# A helical minibinder against very short patch repair endonuclease

The starting design is a 75-residue minibinder that lays two helices against very short patch repair endonuclease from Pseudomonadota. Every structure and effect described here is a computed prediction, plausible but not verified by measurement.

Target sequence: MMAKVKSKNTKPELAIRSALHRLGYRFRIHKKELPGCPDLVFPKYHAVVFVNGCFWHGHSCSLFKWPKSRPDFWRRKITQNRKRDRSNSNKLLATGWRVCTVWECSVKNRSQADFTLVIDNLVQWLLGSEPVKDISTSEANAPKLTHEHSIQMTPPKND

Starting design: PTEASKREFRRLQALLLELLLELVALARQIKAYRQAGMPASPEAKELPRQHDAVYNHALRVAGQRRAVAARMERE

Computed backbone of the complex, before any changes:
Amino acid sequence: MMAKVKSKNTKPELAIRSALHRLGYRFRIHKKELPGCPDLVFPKYHAVVFVNGCFWHGHSCSLFKWPKSRPDFWRRKITQNRKRDRSNSNKLLATGWRVCTVWECSVKNRSQADFTLVIDNLVQWLLGSEPVKDISTSEANAPKLTHEHSIQMTPPKND
Amino acid sequence: PTEASKREFRRLQALLLELLLELVALARQIKAYRQAGMPASPEAKELPRQHDAVYNHALRVAGQRRAVAARMERE
Repeated sequence: MMAKVKSKNTKPELAIRSALHRLGYRFRIHKKELPGCPDLVFPKYHAVVFVNGCFWHGHSCSLFKWPKSRPDFWRRKITQNRKRDRSNSNKLLATGWRVCTVWECSVKNRSQADFTLVIDNLVQWLLGSEPVKDISTSEANAPKLTHEHSIQMTPPKND
Repeated sequence: PTEASKREFRRLQALLLELLLELVALARQIKAYRQAGMPASPEAKELPRQHDAVYNHALRVAGQRRAVAARMERE
């Protein structure tokens, strides 16, 4: 495994940012003042989004495999990362932030149609009131099509 | 911003919403055929092309809306 692993501006992160920006959502990126430096921050919805690599964060999916070299190092590193993720999420929730995690497995090596459903699921959560969301390949149900499902564009505030 | 620019922005926003709803519907159909084990049926084979066409149309509309928004900020 790499000596350095990029945690910001990954391909899945850029794809999600680009899609939401094209849809007209306003957000900040990599806000260091918040626990965990969330990849996207939506002040209007009091919501943050983490776009997590499945290996780095130890996700239970087919993309995660324990490295054969240096097994004690990786066990400690991944365990530490999982603990840090949980701590950051708890801090965010405690201060009223809603937290969504989009896992790499839901985006990497997926068709454009699969990506459409990921964005739809994320927007549906953003516009709703649920405090926590986890988007991965293990989701079986597609989001429902309703008017509440509609993508909302932020209108200009004051001319 | 001028009233003409405001109207054009709202029109593009409404059109983009319609295209995105169609995209989701097409994506759900593609997934449904895949889950049913029928991805090679004649109906299922055409859906990805339809999805791509609607997706490209949505990209153009989003670009147009961004251009109108930029013009409105200069007005």

Residues belong to the binder unless marked as the target's. On the first helix, Leu20 meets target Leu23, while Val24, Ala27 and Lys31 follow the target helix spanning Gln112 to Asp120. Arg28 and Arg34 form salt bridges with target Asp120 and Asp114, respectively. On the second helix, His51 hydrogen-bonds to target Thr116, Tyr55 meets target Gln112, and Leu59, Ala62 and Arg65 gather around target Arg22.

## The two-helix face

The first variant puts glycine in place of Leu23, which grazes target Thr116, and serine in place of both Ala27 and Ala62. Ala27 nestles among target Ala113, Thr116 and Leu117. With these mutations, predicted binding appears greatly diminished, and no reliable pose emerges. Glycine may weaken the helix, and serine may suit the largely nonpolar niche poorly.

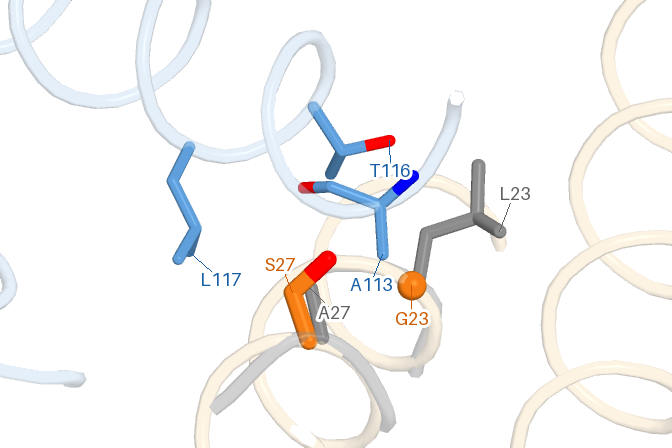
Serine at 27 and glycine at 23 near target Ala113, Thr116 and Leu117, with old side chains gray, new ones orange and target residues blue. These views use one predicted model apiece and draw its polar contacts as dashes; the text follows the consensus of the predictions, so the two can differ.

Next come phenylalanine in place of Leu20, methionine in place of Leu23 and leucine in place of Tyr55, facing target Leu23, Thr116 and Gln112, respectively. Effect on the target: probable large improvement. All three enter the running best. Phe20 keeps target Leu23 and also reaches target Ile119 and Asp120, while the other two keep their old partners, so the broader ring is the likeliest contributor.

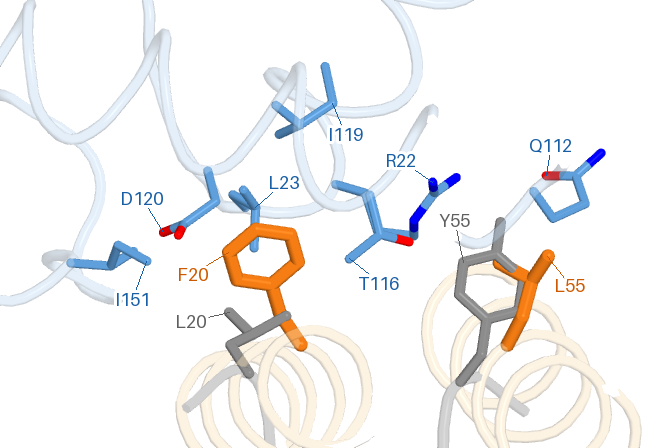
Phenylalanine at 20 and leucine at 55, with target Leu23, Gln112, Ile119 and Asp120.

Tyrosine returns in place of Leu55, beside target Gln112, with glutamate in place of Leu59 and glutamine in place of Ala62, both against target Arg22. Engineered into the running best, these mutations roughly preserve predicted binding and are not kept. In a shifted pose, target Arg22 gains a salt bridge from Glu59 and a hydrogen bond from Gln62, perhaps only repaying the cost of shedding water.

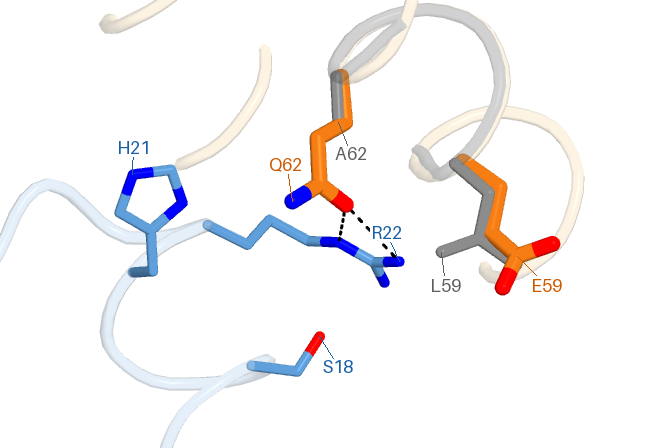
Glutamine at 62 and glutamate at 59, with target His21 and Arg22.

## Along the target helix

Serine goes in place of Leu15, which has no steady partner, with threonine in place of Arg28 and leucine in place of Arg34, the partners of the target aspartates. Bottom line: much poorer predicted binding. No dependable pose forms, plausibly because neither replacement can make a salt bridge.

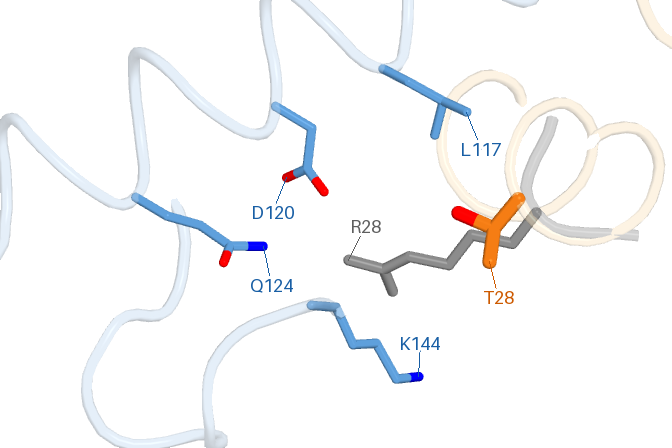
Threonine at 28, with target Leu117 and Asp120.

Another variant has serine in place of Leu16, which brushes target Arg22 and Leu23, plus leucine in place of Ala27 and glutamine in place of His51, both against target Ala113 and Thr116. Relative to the running best, this sharply lowers expected affinity. The placement is uncertain; leucine may overfill the space alanine occupies.

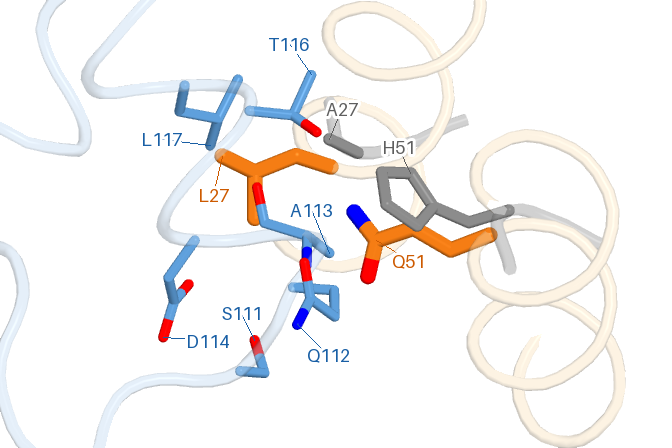
Leucine at 27 and glutamine at 51, with target Gln112, Ala113, Thr116 and Leu117.

Threonine in place of Leu17, asparagine in place of His51 and tryptophan in place of Leu59 alter residues touching target Met153, Thr116 and Arg22, respectively. In their presence, modelled binding appears diminished. Trp59 still meets target Arg22, but Thr17 loses its partner, Asn51 only skims the surface, and Arg65 loses its hydrogen bonds to the target backbone. Any of these losses could contribute.

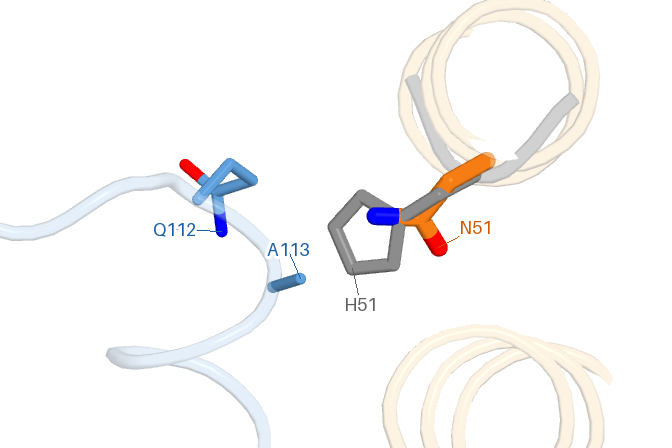
Asparagine at 51, with target Gln112 and Ala113.

Proline goes in place of Leu16, near target Arg22; phenylalanine in place of Val24, against target Thr116 and Asp120; and lysine in place of Leu55, against target Gln112. Effect on the target: probable severe impairment, with no settled pose. Proline may disrupt the helix, and the ring may crowd a close contact.

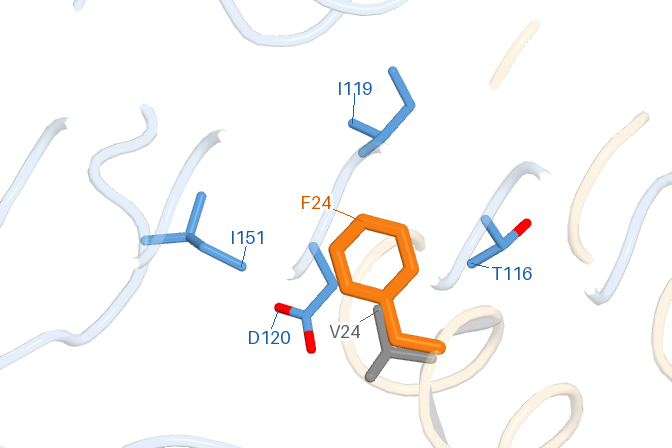
Phenylalanine at 24, with target Thr116, Ile119 and Asp120.

Methionine in place of the noncontacting Ala14 accompanies leucine in place of Ala27 and threonine in place of Lys31. Both Ala27 and Lys31 touch target Leu117, and Lys31 also hydrogen-bonds to the backbone of target Asn141. Built into the running best, these mutations greatly loosen predicted binding. No clear pose remains, and crowding by Leu27 is again a suspect.

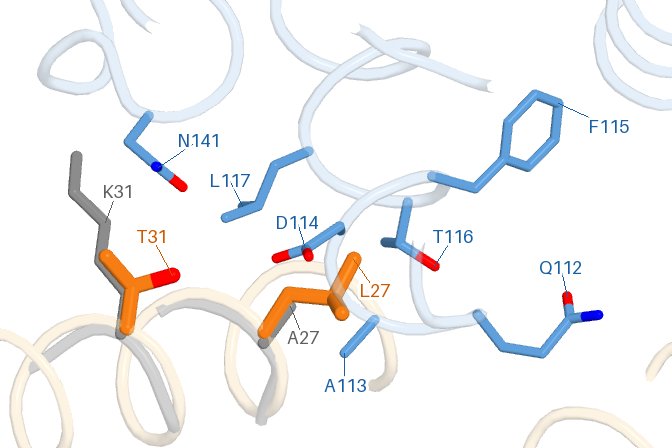
Leucine at 27 and threonine at 31, with target Ala113, Leu117 and Asn141.

Phenylalanine in place of Ala27, against the target helix, comes with tyrosine in place of Arg34, the partner of target Asp114, and isoleucine in place of Leu59, on target Arg22. Bottom line: far poorer computed binding, without a trustworthy pose. Bulk at 27 and the missing charge at 34 are both plausible causes.

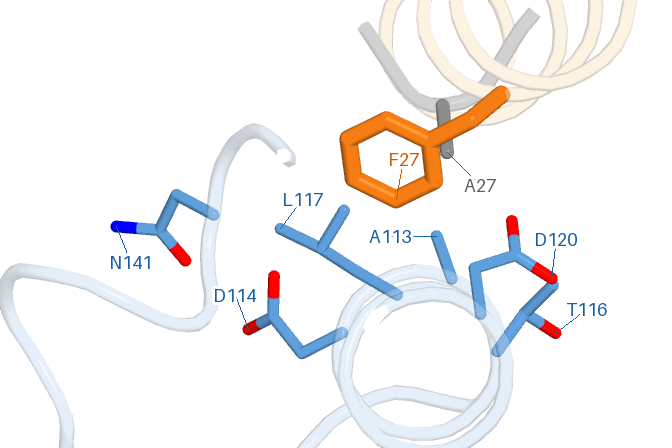
Phenylalanine at 27, with target Ala113, Thr116 and Leu117.

## Around target His21, Arg22 and Leu23

Phenylalanine goes in place of Leu16, at the fringe of target Arg22 and Leu23; asparagine in place of Leu17, on target Met153; and phenylalanine in place of His51, bonded to target Thr116. Against the running best, this steeply lowers predicted affinity. With no reliable pose, contacts cannot separate the causes, though asparagine is generally a poor helix former.

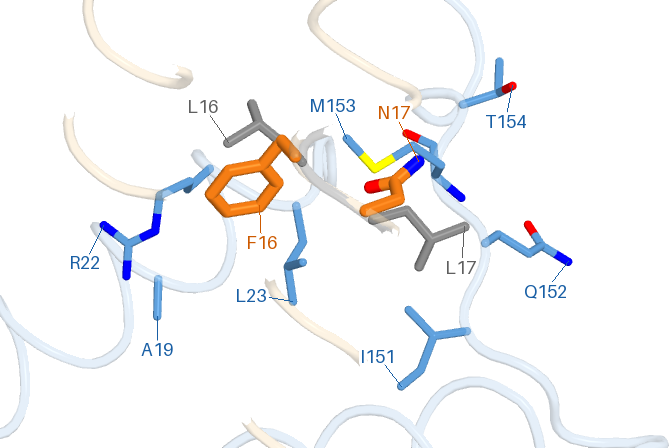
Asparagine at 17 and phenylalanine at 16, with target Arg22, Leu23 and Met153.

Tyrosine in place of Ala62, which touches target Arg22, joins arginine in place of Leu21 and glutamate in place of Arg66, neither a steady contact. With these mutations, predicted binding appears enhanced, and all three enter the running best. The pose shifts: Tyr62 lies against target His21 and Arg22 and hydrogen-bonds to the histidine, while Gln13 bonds to the backbone of target Leu23. Glu66 only grazes target His21 and Arg21 has no steady partner, so tyrosine seems the likeliest contributor, though it is not tested alone.

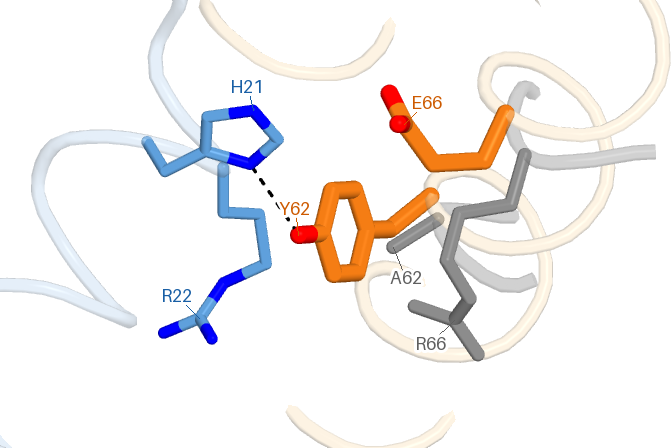
Tyrosine at 62 and glutamate at 66, with target His21 and Arg22.

Next are proline in place of Leu16, now on target Arg22; tyrosine in place of Phe20, on target Leu23, Ile119 and Asp120; and lysine in place of the noncontacting Arg21. Effect on the target: probable large impairment. Tyr20 hydrogen-bonds to the backbone of target Asp120, but Pro16 loses contact, Gln13 loses its bond and Tyr62 no longer rests on target His21. Helix distortion by proline could explain the shifted pose.

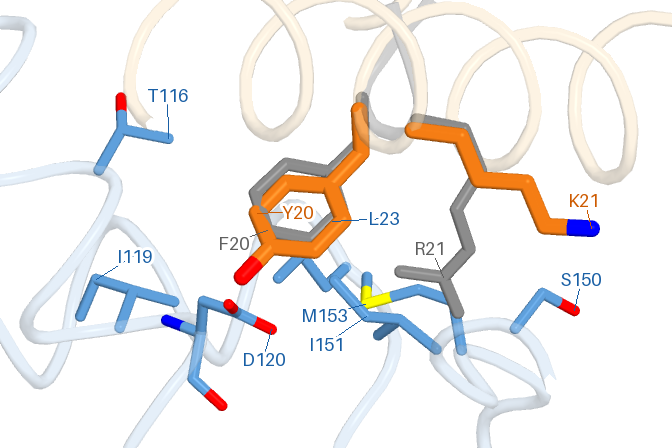
Tyrosine at 20 and lysine at 21, with target Leu23, Ile119 and Asp120.

## The central patch and its flanks

Valine in place of Leu17, which brushes target Leu23, comes with leucine in place of Phe20 and threonine in place of Val24, both against target Asp120. Introduced into the running best, they greatly loosen modelled binding, leaving no convincing pose. Leucine probably gives up the ring's reach, and threonine adds polarity at a close contact.

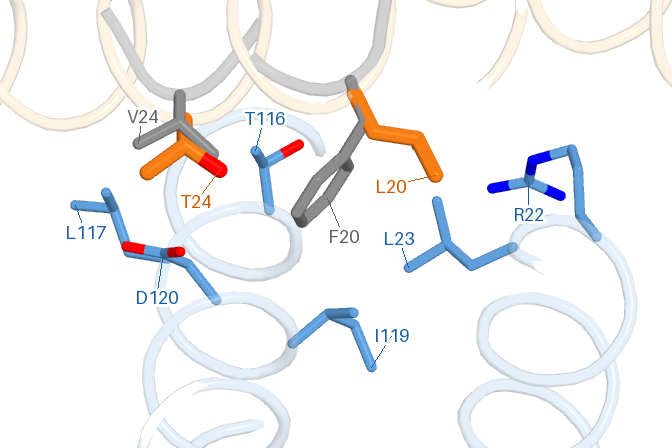
Leucine at 20 and threonine at 24, with target Leu23, Thr116, Ile119 and Asp120.

Glutamate in place of Met23 and alanine in place of His51 change two partners of target Thr116, alongside leucine in place of the noncontacting Val54. Bottom line: predicted binding about unaffected, so the running best stays. Ala51 and Leu54 make no steady contact, but in a shifted pose Glu23 forms a salt bridge with target Arg22. Either His51 is dispensable or the new contacts compensate.

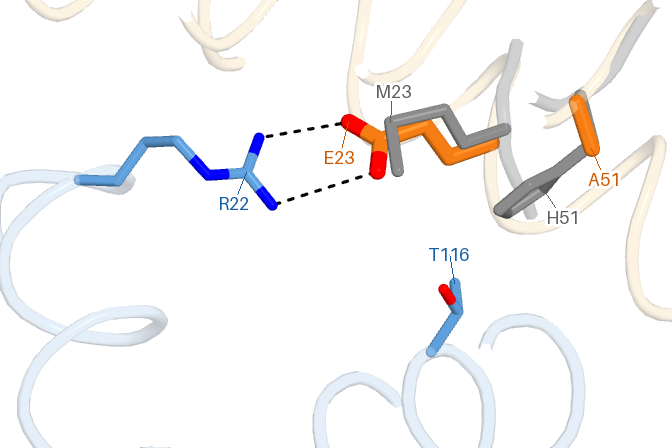
Alanine at 51 and glutamate at 23, with target Arg22 and Thr116.

Leucine goes in place of Phe20, Met23 and Arg28, whose partners include target Ile119, Thr116 and Asp120, respectively. With the running best as the baseline, this greatly lowers expected affinity. No pose is well defined, plausibly because the ring and a salt bridge disappear together.

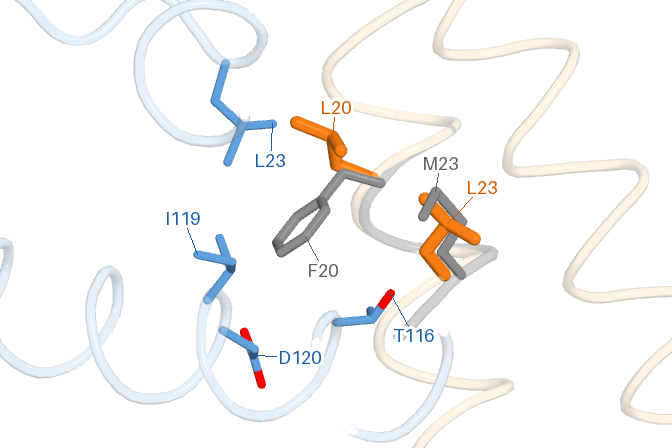
Leucine at 20 and 23, with target Leu23, Thr116, Ile119 and Asp120.

Asparagine goes in place of both Val24 and Arg34, along the target helix, and threonine in place of Arg65, which bonds to the backbone of target His21 and Arg22. In their presence, computed binding appears much diminished. The binder sits elsewhere, with Asn24 bonded to the backbone of target Trp66 and Thr65 against target Trp56, suggesting that too few anchors remain at the original site.

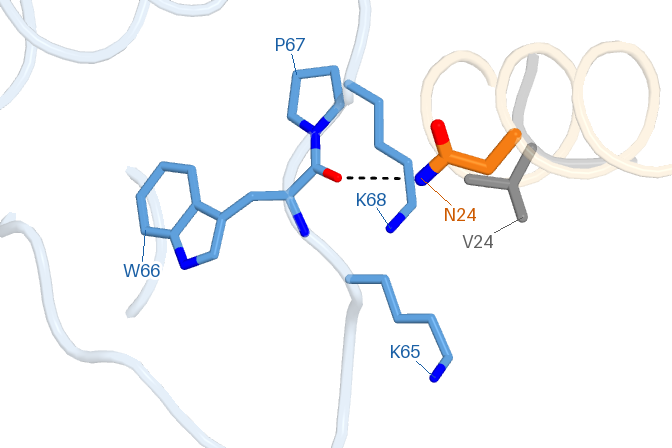
Asparagine at 24, with target Lys65, Trp66 and Pro67.

Tyrosine in place of Phe20, on target Leu23 and Ile119, is combined with glutamine in place of Leu59, on target Arg22, and serine in place of Glu66, grazing target His21. Effect on the target: probable impairment. Tyr20 keeps the ring's contacts and bonds to the backbone of target Asp120, but the pose shifts, positions 59 and 66 disengage, and Val24 leaves target Thr116. Those losses may outweigh the bond.

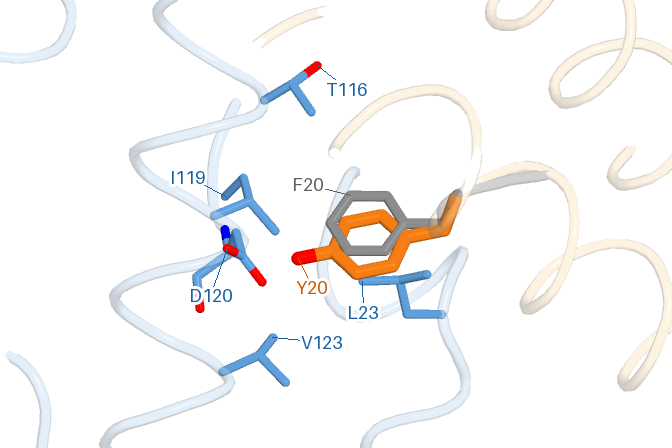
Tyrosine at 20, with target Leu23, Ile119 and Asp120.

Tyrosine in place of Phe20 also appears with alanine in place of Val24, on target Thr116 and Asp120, and serine in place of Leu55, on target Gln112. Engineered into the running best, these mutations loosen predicted binding. Tyr20 now hydrogen-bonds to target Arg22 and leaves target Ile119, Ala24 retains only target Asp120, and Ser55 scarcely reaches its partner. Thinner packing is the likely cost.

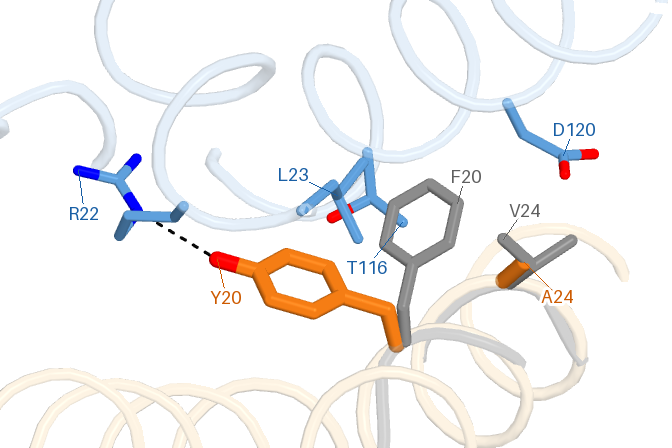
Tyrosine at 20 and alanine at 24, with target Arg22, Leu23, Thr116 and Asp120.

Methionine goes in place of Ile30, which skims target Ala113; serine in place of Arg34, paired with target Asp114; and lysine in place of Glu66, near target His21. Bottom line: poorer predicted binding. Met30 settles against target Ala113, but Ser34 and Lys66 have no steady partners. The added packing probably cannot repay the lost salt bridge.

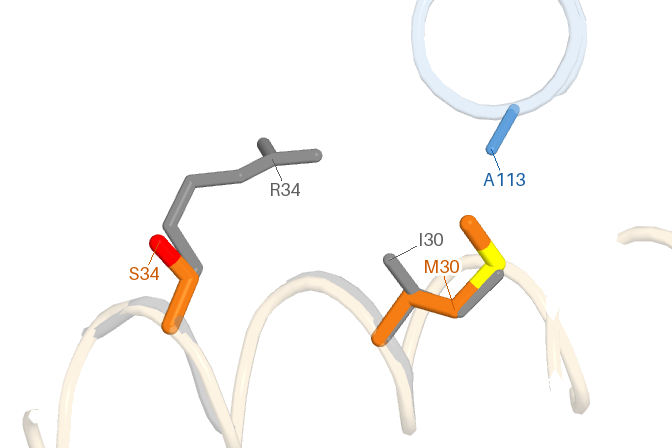
Methionine at 30 and serine at 34, with target Ala113.

## The whole interface

The overall best carries Phe20, Arg21, Met23, Leu55, Tyr62 and Glu66. It is predicted to bind far better than the start, with a confidently modelled interface.

Final design: PTEASKREFRRLQALLLELFREMVALARQIKAYRQAGMPASPEAKELPRQHDAVLNHALRVYGQREAVAARMERE

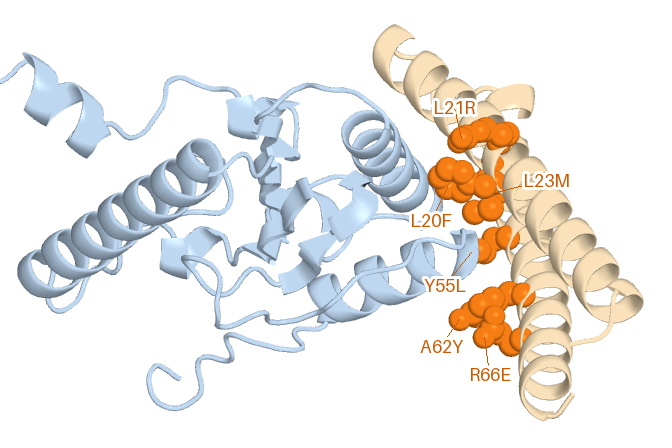
The final complex, with the target pale blue, the binder pale orange and side chains that differ from the start as orange spheres.

Because mutations come in groups, each positional preference is an inference. The predictions favor a close-fitting nonpolar centre: phenylalanine at 20 across target Leu23 and Ile119, valine at 24 against target Thr116 and Asp120, and a small alanine at 27. Beside it, they favor arginines at 28 and 34 to pair with target Asp120 and Asp114. At target His21 and Arg22, they favor tyrosine at 62 for packing and hydrogen bonding, with Arg65 holding the target backbone.

Positions 23, 51, 55 and 59 appear more negotiable, at least when new polar contacts accompany the change. The predictions disfavor variants with proline or glycine in the first helix, bulky or polar residues at 24 or 27, leucine or tyrosine at 20, or the loss of either arginine salt bridge.